# Nanobody design against a 4'-phosphopantetheinyl transferase

The target was a 4'-phosphopantetheinyl transferase family protein from an uncultured Acetatifactor species, possibly a single domain of it.

Target sequence: MPFYFNLSHSGDYVLCAVSSAEIGTDIQQHCGKNVERLARRFFTEREAAALEQAGEERETRERLFYRLWARKEAYGKLTGKGIAAALEVDFLPGGTVSSPYGCSSGEVGGKRLLWEEYDSIAGYSIALCRYG

The binder was a 124-residue nanobody (VHH), which began as: QVKLEESGGGLVQAGGSLRLSCAASERTLGDKDMAWFRQAPGAEREFVAVISWDGDFMYYADSVKGRFTISRDNAKVTVYLQMNNLKREDTAVYFCAVDRDESMSILKGKADYWGQGTQVTVSS

A model of the two together, with the target as the first chain:
Amino acid sequence: MPFYFNLSHSGDYVLCAVSSAEIGTDIQQHCGKNVERLARRFFTEREAAALEQAGEERETRERLFYRLWARKEAYGKLTGKGIAAALEVDFLPGGTVSSPYGCSSGEVGGKRLLWEEYDSIAGYSIALCRYG
Amino acid sequence: QVKLEESGGGLVQAGGSLRLSCAASERTLGDKDMAWFRQAPGAEREFVAVISWDGDFMYYADSVKGRFTISRDNAKVTVYLQMNNLKREDTAVYFCAVDRDESMSILKGKADYWGQGTQVTVSS
């Protein structure tokens, strides 16, 4: 029986994902300043625009930034291509700025991806990514 | 001509610590992102850490996260890498790099300026 695991740690937490199929996971403590500037430098144009449109509250923008970052890291770990390749791909949840946490799906490069996202720990973003 | 000069490398036992420094020759680089990369013999150069120009954003490769700390002193146009709990796998030539543009290229191993490198050797 195949056995896959993936580890991530940030701040005060360690995350271990275990699966019968390939999986990538990431946990990110919210600790950056000027997340809009970081998004313009590291994220796709659509993702950066989504942060600017997410409302004026700093906490809301910070949450979206780290939500996207965690998705990118989880994808990079799943595929083995790392964060650099993931930064080039648009990972807006559900194609909108206000997609709910939980399970969702999308496609990247013709491959179907399944996402699981959690907001259960204040000040952290958690993402898991698997093939569909 | 911009010059980046690394220092602080050397031989250290596993579990030990080293602090690398990289000084830039031009003050105009104090407003740019700075990074560390490393290259082991026979391997491709790999990303280690980056710090934004204002010092507010740091990003680390998974292999060094929790053990290495990048920091900077913009008055001296100098970036540092504190390396703790060193492992044999950390043996490499360490390079300082600067990206003048606001592009994503530094995380892909591309930068405008590179230093000559400083050797770090971790013995068992």

The site was mostly helical. It combined the target's basic Arg37 and Arg41, its hydrophobic Leu38, Phe42, Trp69, Ile83, Ala84 and Leu87, and its acidic Glu73 and Glu88. Numbering runs sequentially along each chain and follows no antibody scheme. All structures and binding effects here were predicted by computer, and none was measured at the bench.

Each mutant was made from the best design so far, called the working design, and compared with it.

## Around the target's Arg37 and Arg41

The first mutant, Asp33Thr with Phe57Leu, gave a predicted loss. In the starting binder, Asp33 in CDR1 formed a salt bridge with the target's Arg41, and Phe57 in CDR2 lay against the target's Leu38, Phe42 and Trp69. The mutant could not be placed reliably, and either the missing charge or the missing ring may have been responsible.

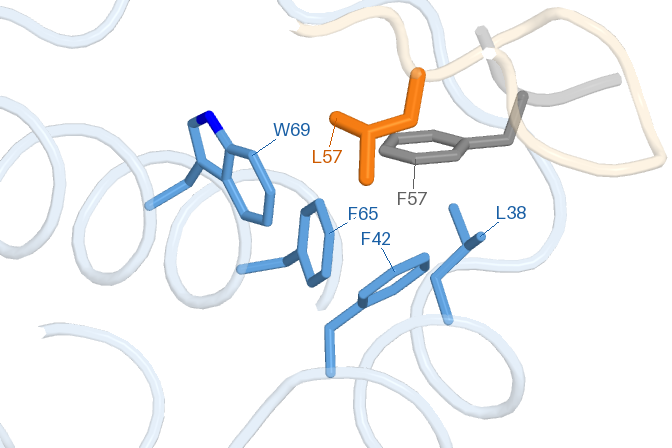
Phe57Leu is shown with the old side chain in gray, the new one in orange and the target's Leu38, Phe42, Phe65 and Trp69 in blue. Only one of the repeated predictions is pictured each time, with dashes for its possible hydrogen bonds; the text follows the consensus of the predictions, so the two can differ.

With Asp54Glu and Met104Lys, predicted affinity was higher. Asp54 in CDR2 had made no stable contact, whereas glutamate, one carbon longer, reached the target's Arg37 to form a salt bridge. In CDR3, Met104 had rested on the target's Arg41 and Phe42. Lysine only grazed Arg41, which now paired with the binder's Asp99. The new charge pairs plausibly outweighed the lost packing, and both replacements entered the working design.

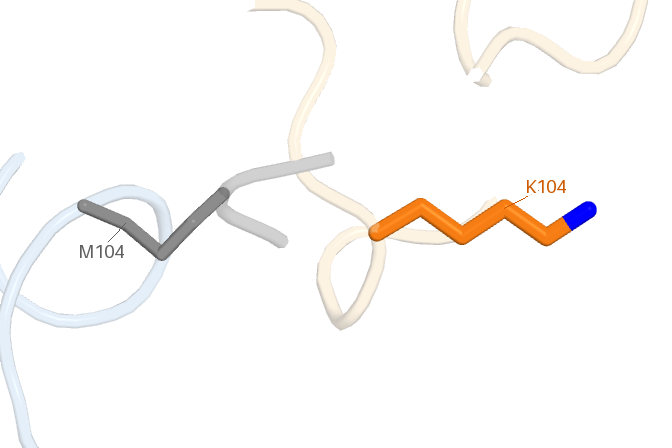
Met104Lys is shown with the old binder laid onto the new pose and no target residue near enough to draw.

Reversing one replacement, Glu54Asp, while adding Asp99Ser brought a predicted loss. The salt bridges from these positions to the target's Arg37 and Arg41 disappeared, as did a hydrogen bond from the binder's Asp56 to the backbone of the target's Lys33. This suggested that acids able to reach the arginines helped, though the two replacements' effects could not be separated.

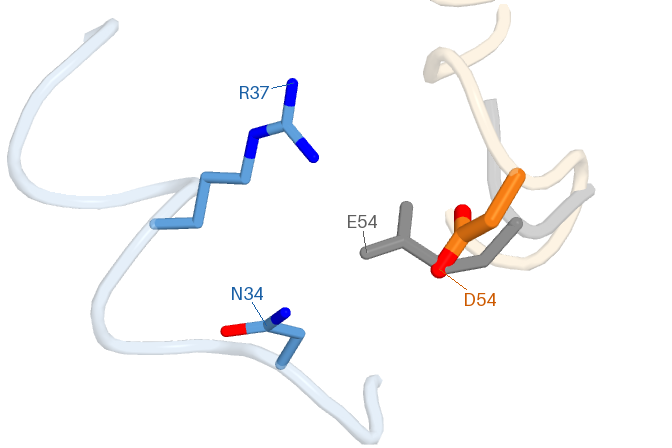
Glu54Asp is shown beside the target's Asn34 and Arg37.

## CDR2 and CDR3 on the hydrophobic surface

Ser52Ile with Tyr59Asp produced a large predicted loss. The binder's Ser52 had only brushed the target's Arg37 and Leu38, but its Tyr59 had packed against the target's Trp69 and Ile83 and hydrogen-bonded to Glu73. No dependable complex emerged. Aspartate would remove the ring and bring a negative charge near that glutamate, a likely penalty, although isoleucine may also have contributed.

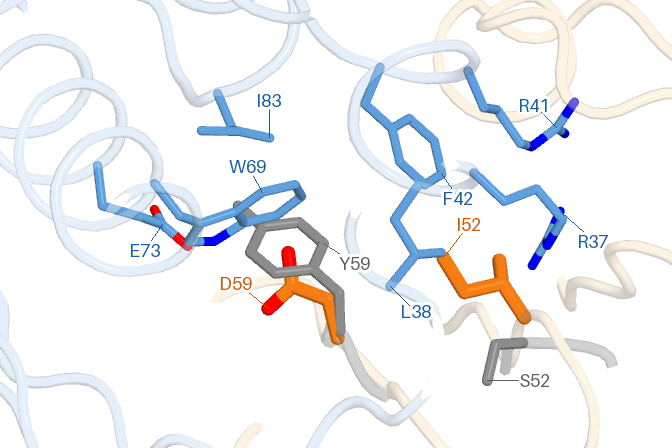
Tyr59Asp and Ser52Ile are laid onto the earlier pose, with the target's Arg37, Leu38, Arg41, Phe42, Trp69, Glu73 and Ile83.

Ser52Thr, Asp56Pro and Leu107Ile together made predicted affinity much lower and left the binding mode uncertain. The binder's Asp56 had contacted the target's Gly32 and Lys33, and its Leu107 had covered the target's Phe42 and Leu87. Proline may have distorted CDR2, or the two beta-branched side chains may have fitted poorly.

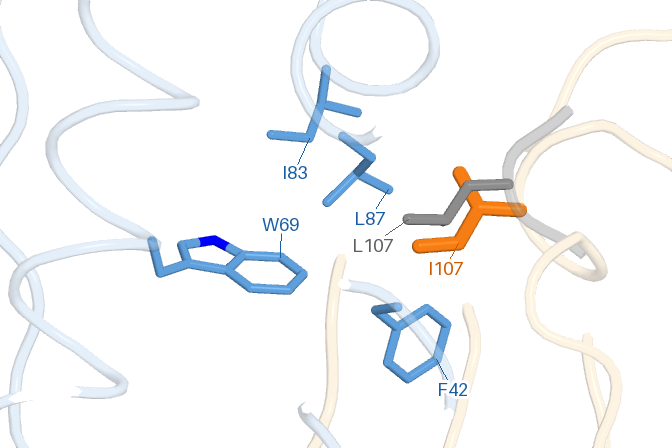
Leu107Ile is shown with the target's Phe42, Trp69, Ile83 and Leu87.

Phe57Ile with Lys104Arg left predicted affinity about the same. The binder shifted: position 57 kept the target's Leu38 but exchanged Phe65, Tyr66 and Trp69 for Asn34 and Arg37. Where lysine had made little contact, Arg104 lay along the target's Arg41 and Phe42 and hydrogen-bonded to the backbone of Phe43 and Leu87. Salt bridges also rearranged, and gains apparently offset losses. Neither replacement was kept.

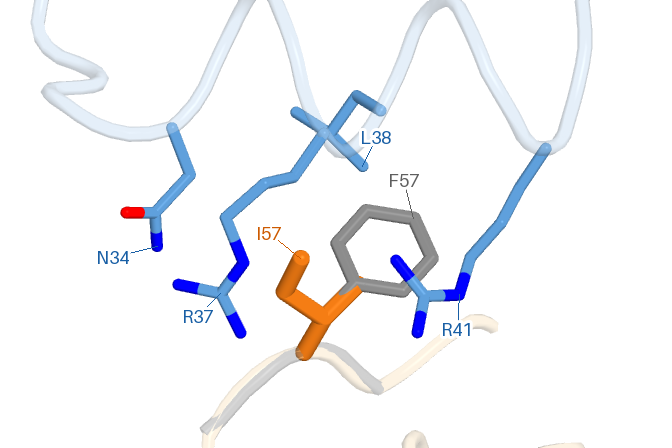
Phe57Ile is shown with the old binder laid onto the new pose, near the target's Asn34, Arg37, Leu38 and Arg41.

The CDR3 pair Glu102Asp and Lys108Phe gave a large predicted loss. The binder's Glu102 had skimmed the target's Arg40 and Arg41, while its Lys108 had touched the target's Ala84 and formed a salt bridge with Glu88. A rigid ring may have suited that spot poorly, but without a trustworthy pose the cause stayed open.

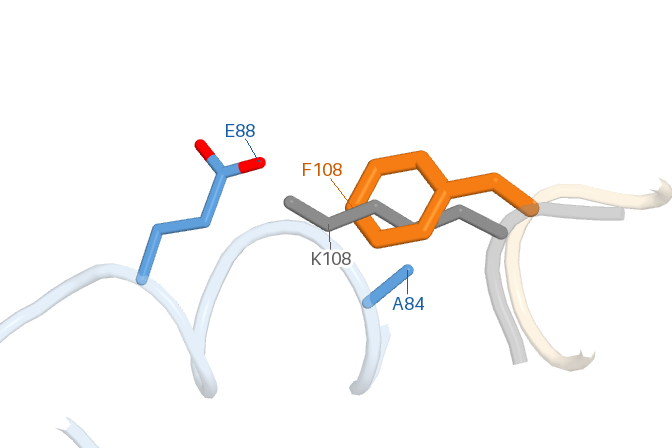
Lys108Phe is shown next to the target's Ala84 and Glu88.

Asp31Thr with Ser52Leu yielded a predicted gain. Binder position 31 had no lasting contact before or after. Leu52 packed against the target's Phe42, which serine had not reached, making it the likelier contributor. Elsewhere, the binder's Trp53 met the target's Leu38, and its Asp56 and Asp62 formed salt bridges with the target's Arg37 and Lys77, respectively. The binder lost Asp56's hydrogen bond to the target backbone and Asp99's salt bridge. Both replacements were carried forward.

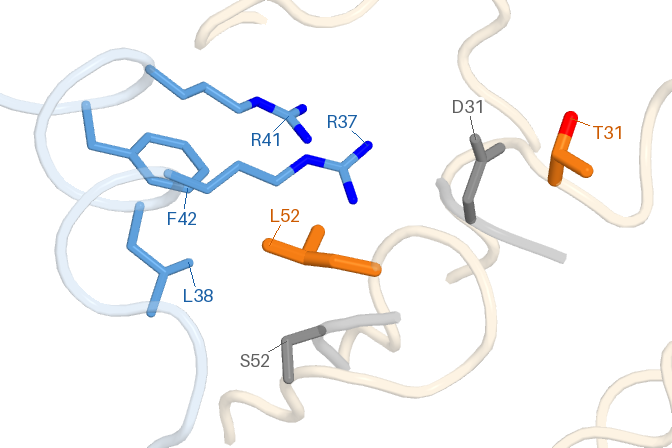
Ser52Leu and Asp31Thr are shown with the target's Arg37, Leu38, Arg41 and Phe42.

## CDR2 near the target's Trp69

Tyr59Lys alone lowered predicted affinity. Lysine still touched the target's Trp69 and Ile83, and it turned the hydrogen bond with Glu73 into a salt bridge. A flexible, charged chain was apparently a poor substitute for a broad aromatic ring on this surface, even with a complementary charge nearby.

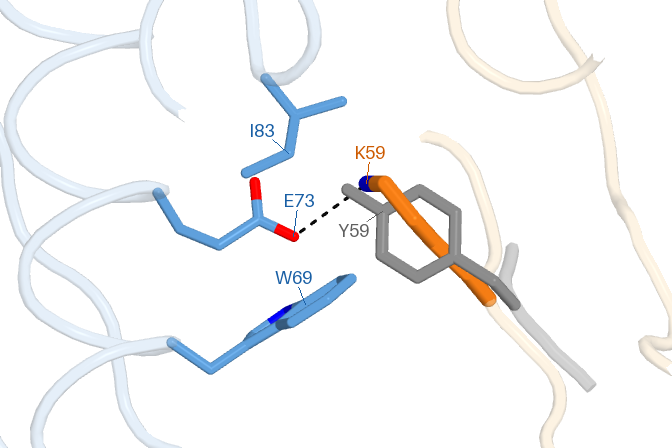
Tyr59Lys is shown with the target's Trp69, Glu73 and Ile83.

Phe57Pro caused a large predicted loss, and no convincing pose remained. The phenylalanine had sat against the target's Leu38 and Trp69. Because isoleucine had been tolerated here alongside Arg104, proline's constraint on the backbone probably added to the cost of removing the ring.

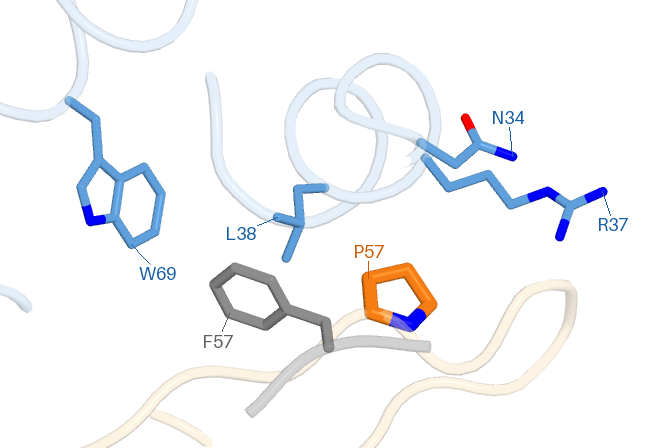
Phe57Pro is shown with the target's Asn34, Arg37, Leu38 and Trp69.

For Asp56Tyr with Tyr59Gly, predicted affinity was far lower, and the binder's placement was unresolved. The pair removed both an acid that had paired with the target's Arg37 and the side chain that had spanned its Trp69, Glu73 and Ile83. The result fitted a need for Tyr59 without isolating it.

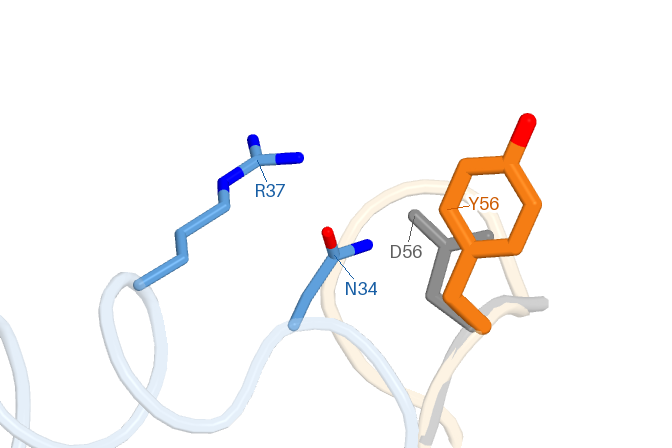
Asp56Tyr is laid onto the earlier pose, beside the target's Asn34 and Arg37.

## The target's Phe42 and the rim of the site

Ser103Val in CDR3 produced a predicted gain and joined the working design. Serine had made a backbone hydrogen bond with the target's Arg41, whereas valine packed against Arg41 and Phe42. The binder's Phe57 also reached that ring, and its Glu54 gained a salt bridge with that arginine. Better nonpolar coverage seemed to outweigh the contacts given up by the binder's Trp53 and Glu102.

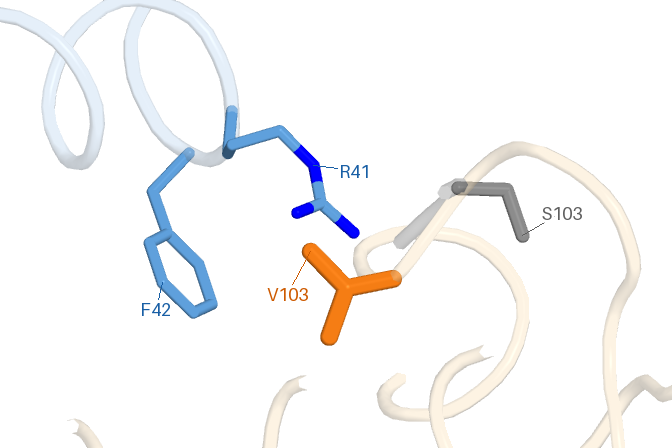
Ser103Val is shown against the target's Arg41 and Phe42.

After Gly30Ser in CDR1, predicted affinity was essentially unchanged. Neither residue engaged the target consistently, and the working design kept glycine.

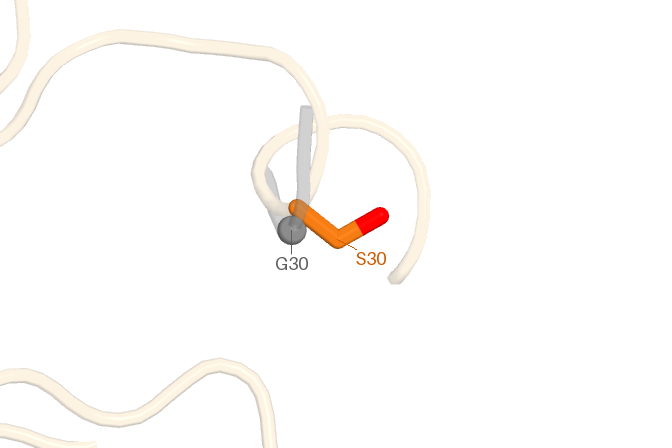
Gly30Ser is shown with no target residue close enough to draw.

Combining Asp56Arg and Leu107Glu led to a large predicted loss, with no well-defined complex. The first put a positive charge where aspartate had paired with the target's Arg37. The second put a carboxylate where leucine had touched the target's Phe42. Either repulsion or the cost of burying a charge could explain the result.

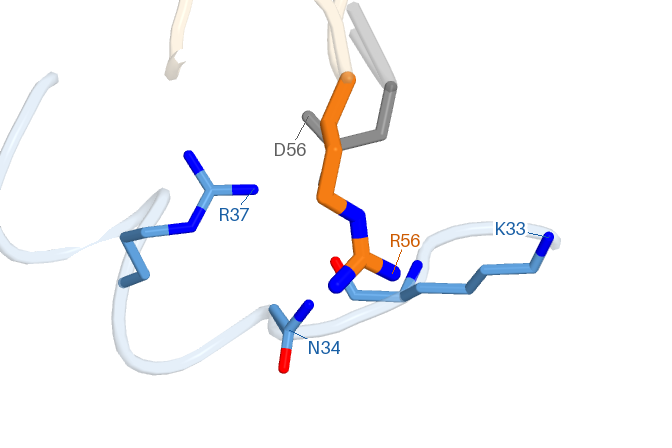
Asp56Arg is laid onto the earlier pose, near the target's Lys33, Asn34 and Arg37.

With Lys104Tyr, predicted affinity was lower. By this stage the binder's Lys104 lay against the target's Phe42 and Leu87, and tyrosine held no persistent contact. Methionine and arginine had also packed here, so the position seemed to suit a long, flexible chain.

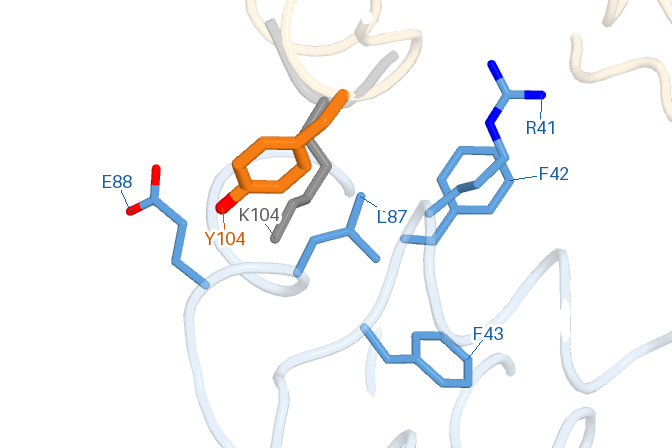
Lys104Tyr is shown with the target's Arg41, Phe42, Phe43, Leu87 and Glu88.

Glu102Gly, Lys108Leu and Ala111Ile together gave a predicted gain and were retained. Binder positions 102 and 111 had no stable target contact before or after. Leu108 gave up the salt bridge with the target's Glu88 but packed against it and Ala84. The binder's Lys104 gained a hydrogen bond to the backbone of the target's Phe43, and its Leu107 regained the target's Leu87. CDR3 may have settled more closely, though no single replacement could be credited.

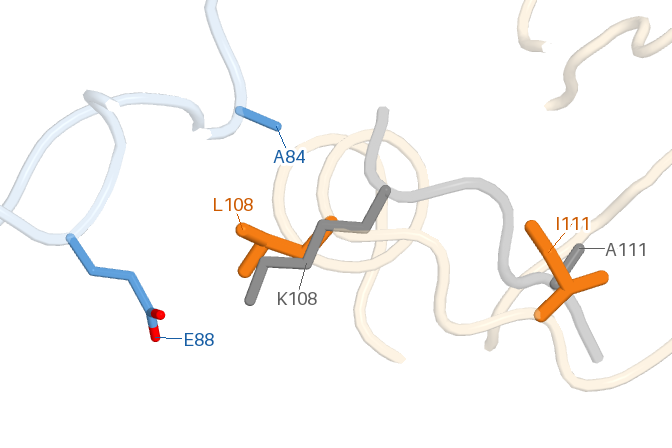
Lys108Leu and Ala111Ile are shown with the target's Ala84 and Glu88.

## The whole interface

This last mutant was the best overall, with far higher predicted affinity than the start and a confidently modelled interface. It carried Asp31Thr, Ser52Leu, Asp54Glu, Glu102Gly, Ser103Val, Met104Lys, Lys108Leu and Ala111Ile.

Final sequence: QVKLEESGGGLVQAGGSLRLSCAASERTLGTKDMAWFRQAPGAEREFVAVILWEGDFMYYADSVKGRFTISRDNAKVTVYLQMNNLKREDTAVYFCAVDRDGVKSILLGKIDYWGQGTQVTVSS

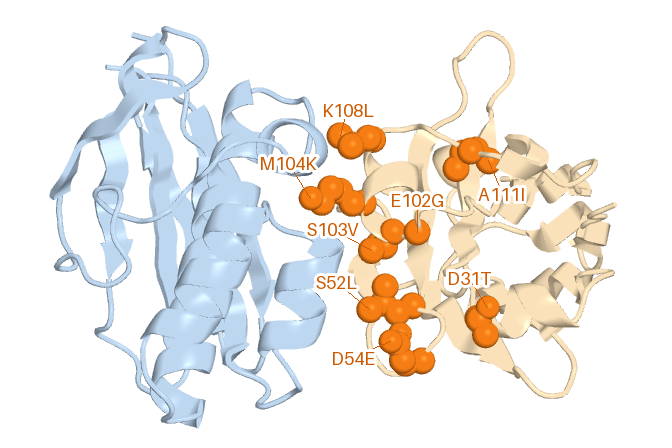
The final complex is shown with the target in pale blue, the binder in pale orange and side chains that differ from the start as orange spheres.

The predictions favored a binder that surrounded the target's Phe42 with nonpolar side chains, here Leu52, Phe57, Val103 and Leu107, helped by a long, flexible residue at 104. They favored acids at binder positions 33, 54 and 56, facing the target's Arg37 and Arg41. At binder position 59 they preferred tyrosine, which packed against the target's Trp69 and Ile83 while hydrogen-bonding to Glu73. At 108, leucine served without a salt bridge.

On the binder, the clearest things to avoid were proline at 57, lysine at 59 and tyrosine at 104, each tested alone. Combined replacements argued, less directly, against removing the arginine-facing acids, placing a charge at 107 or placing an aromatic ring at 108.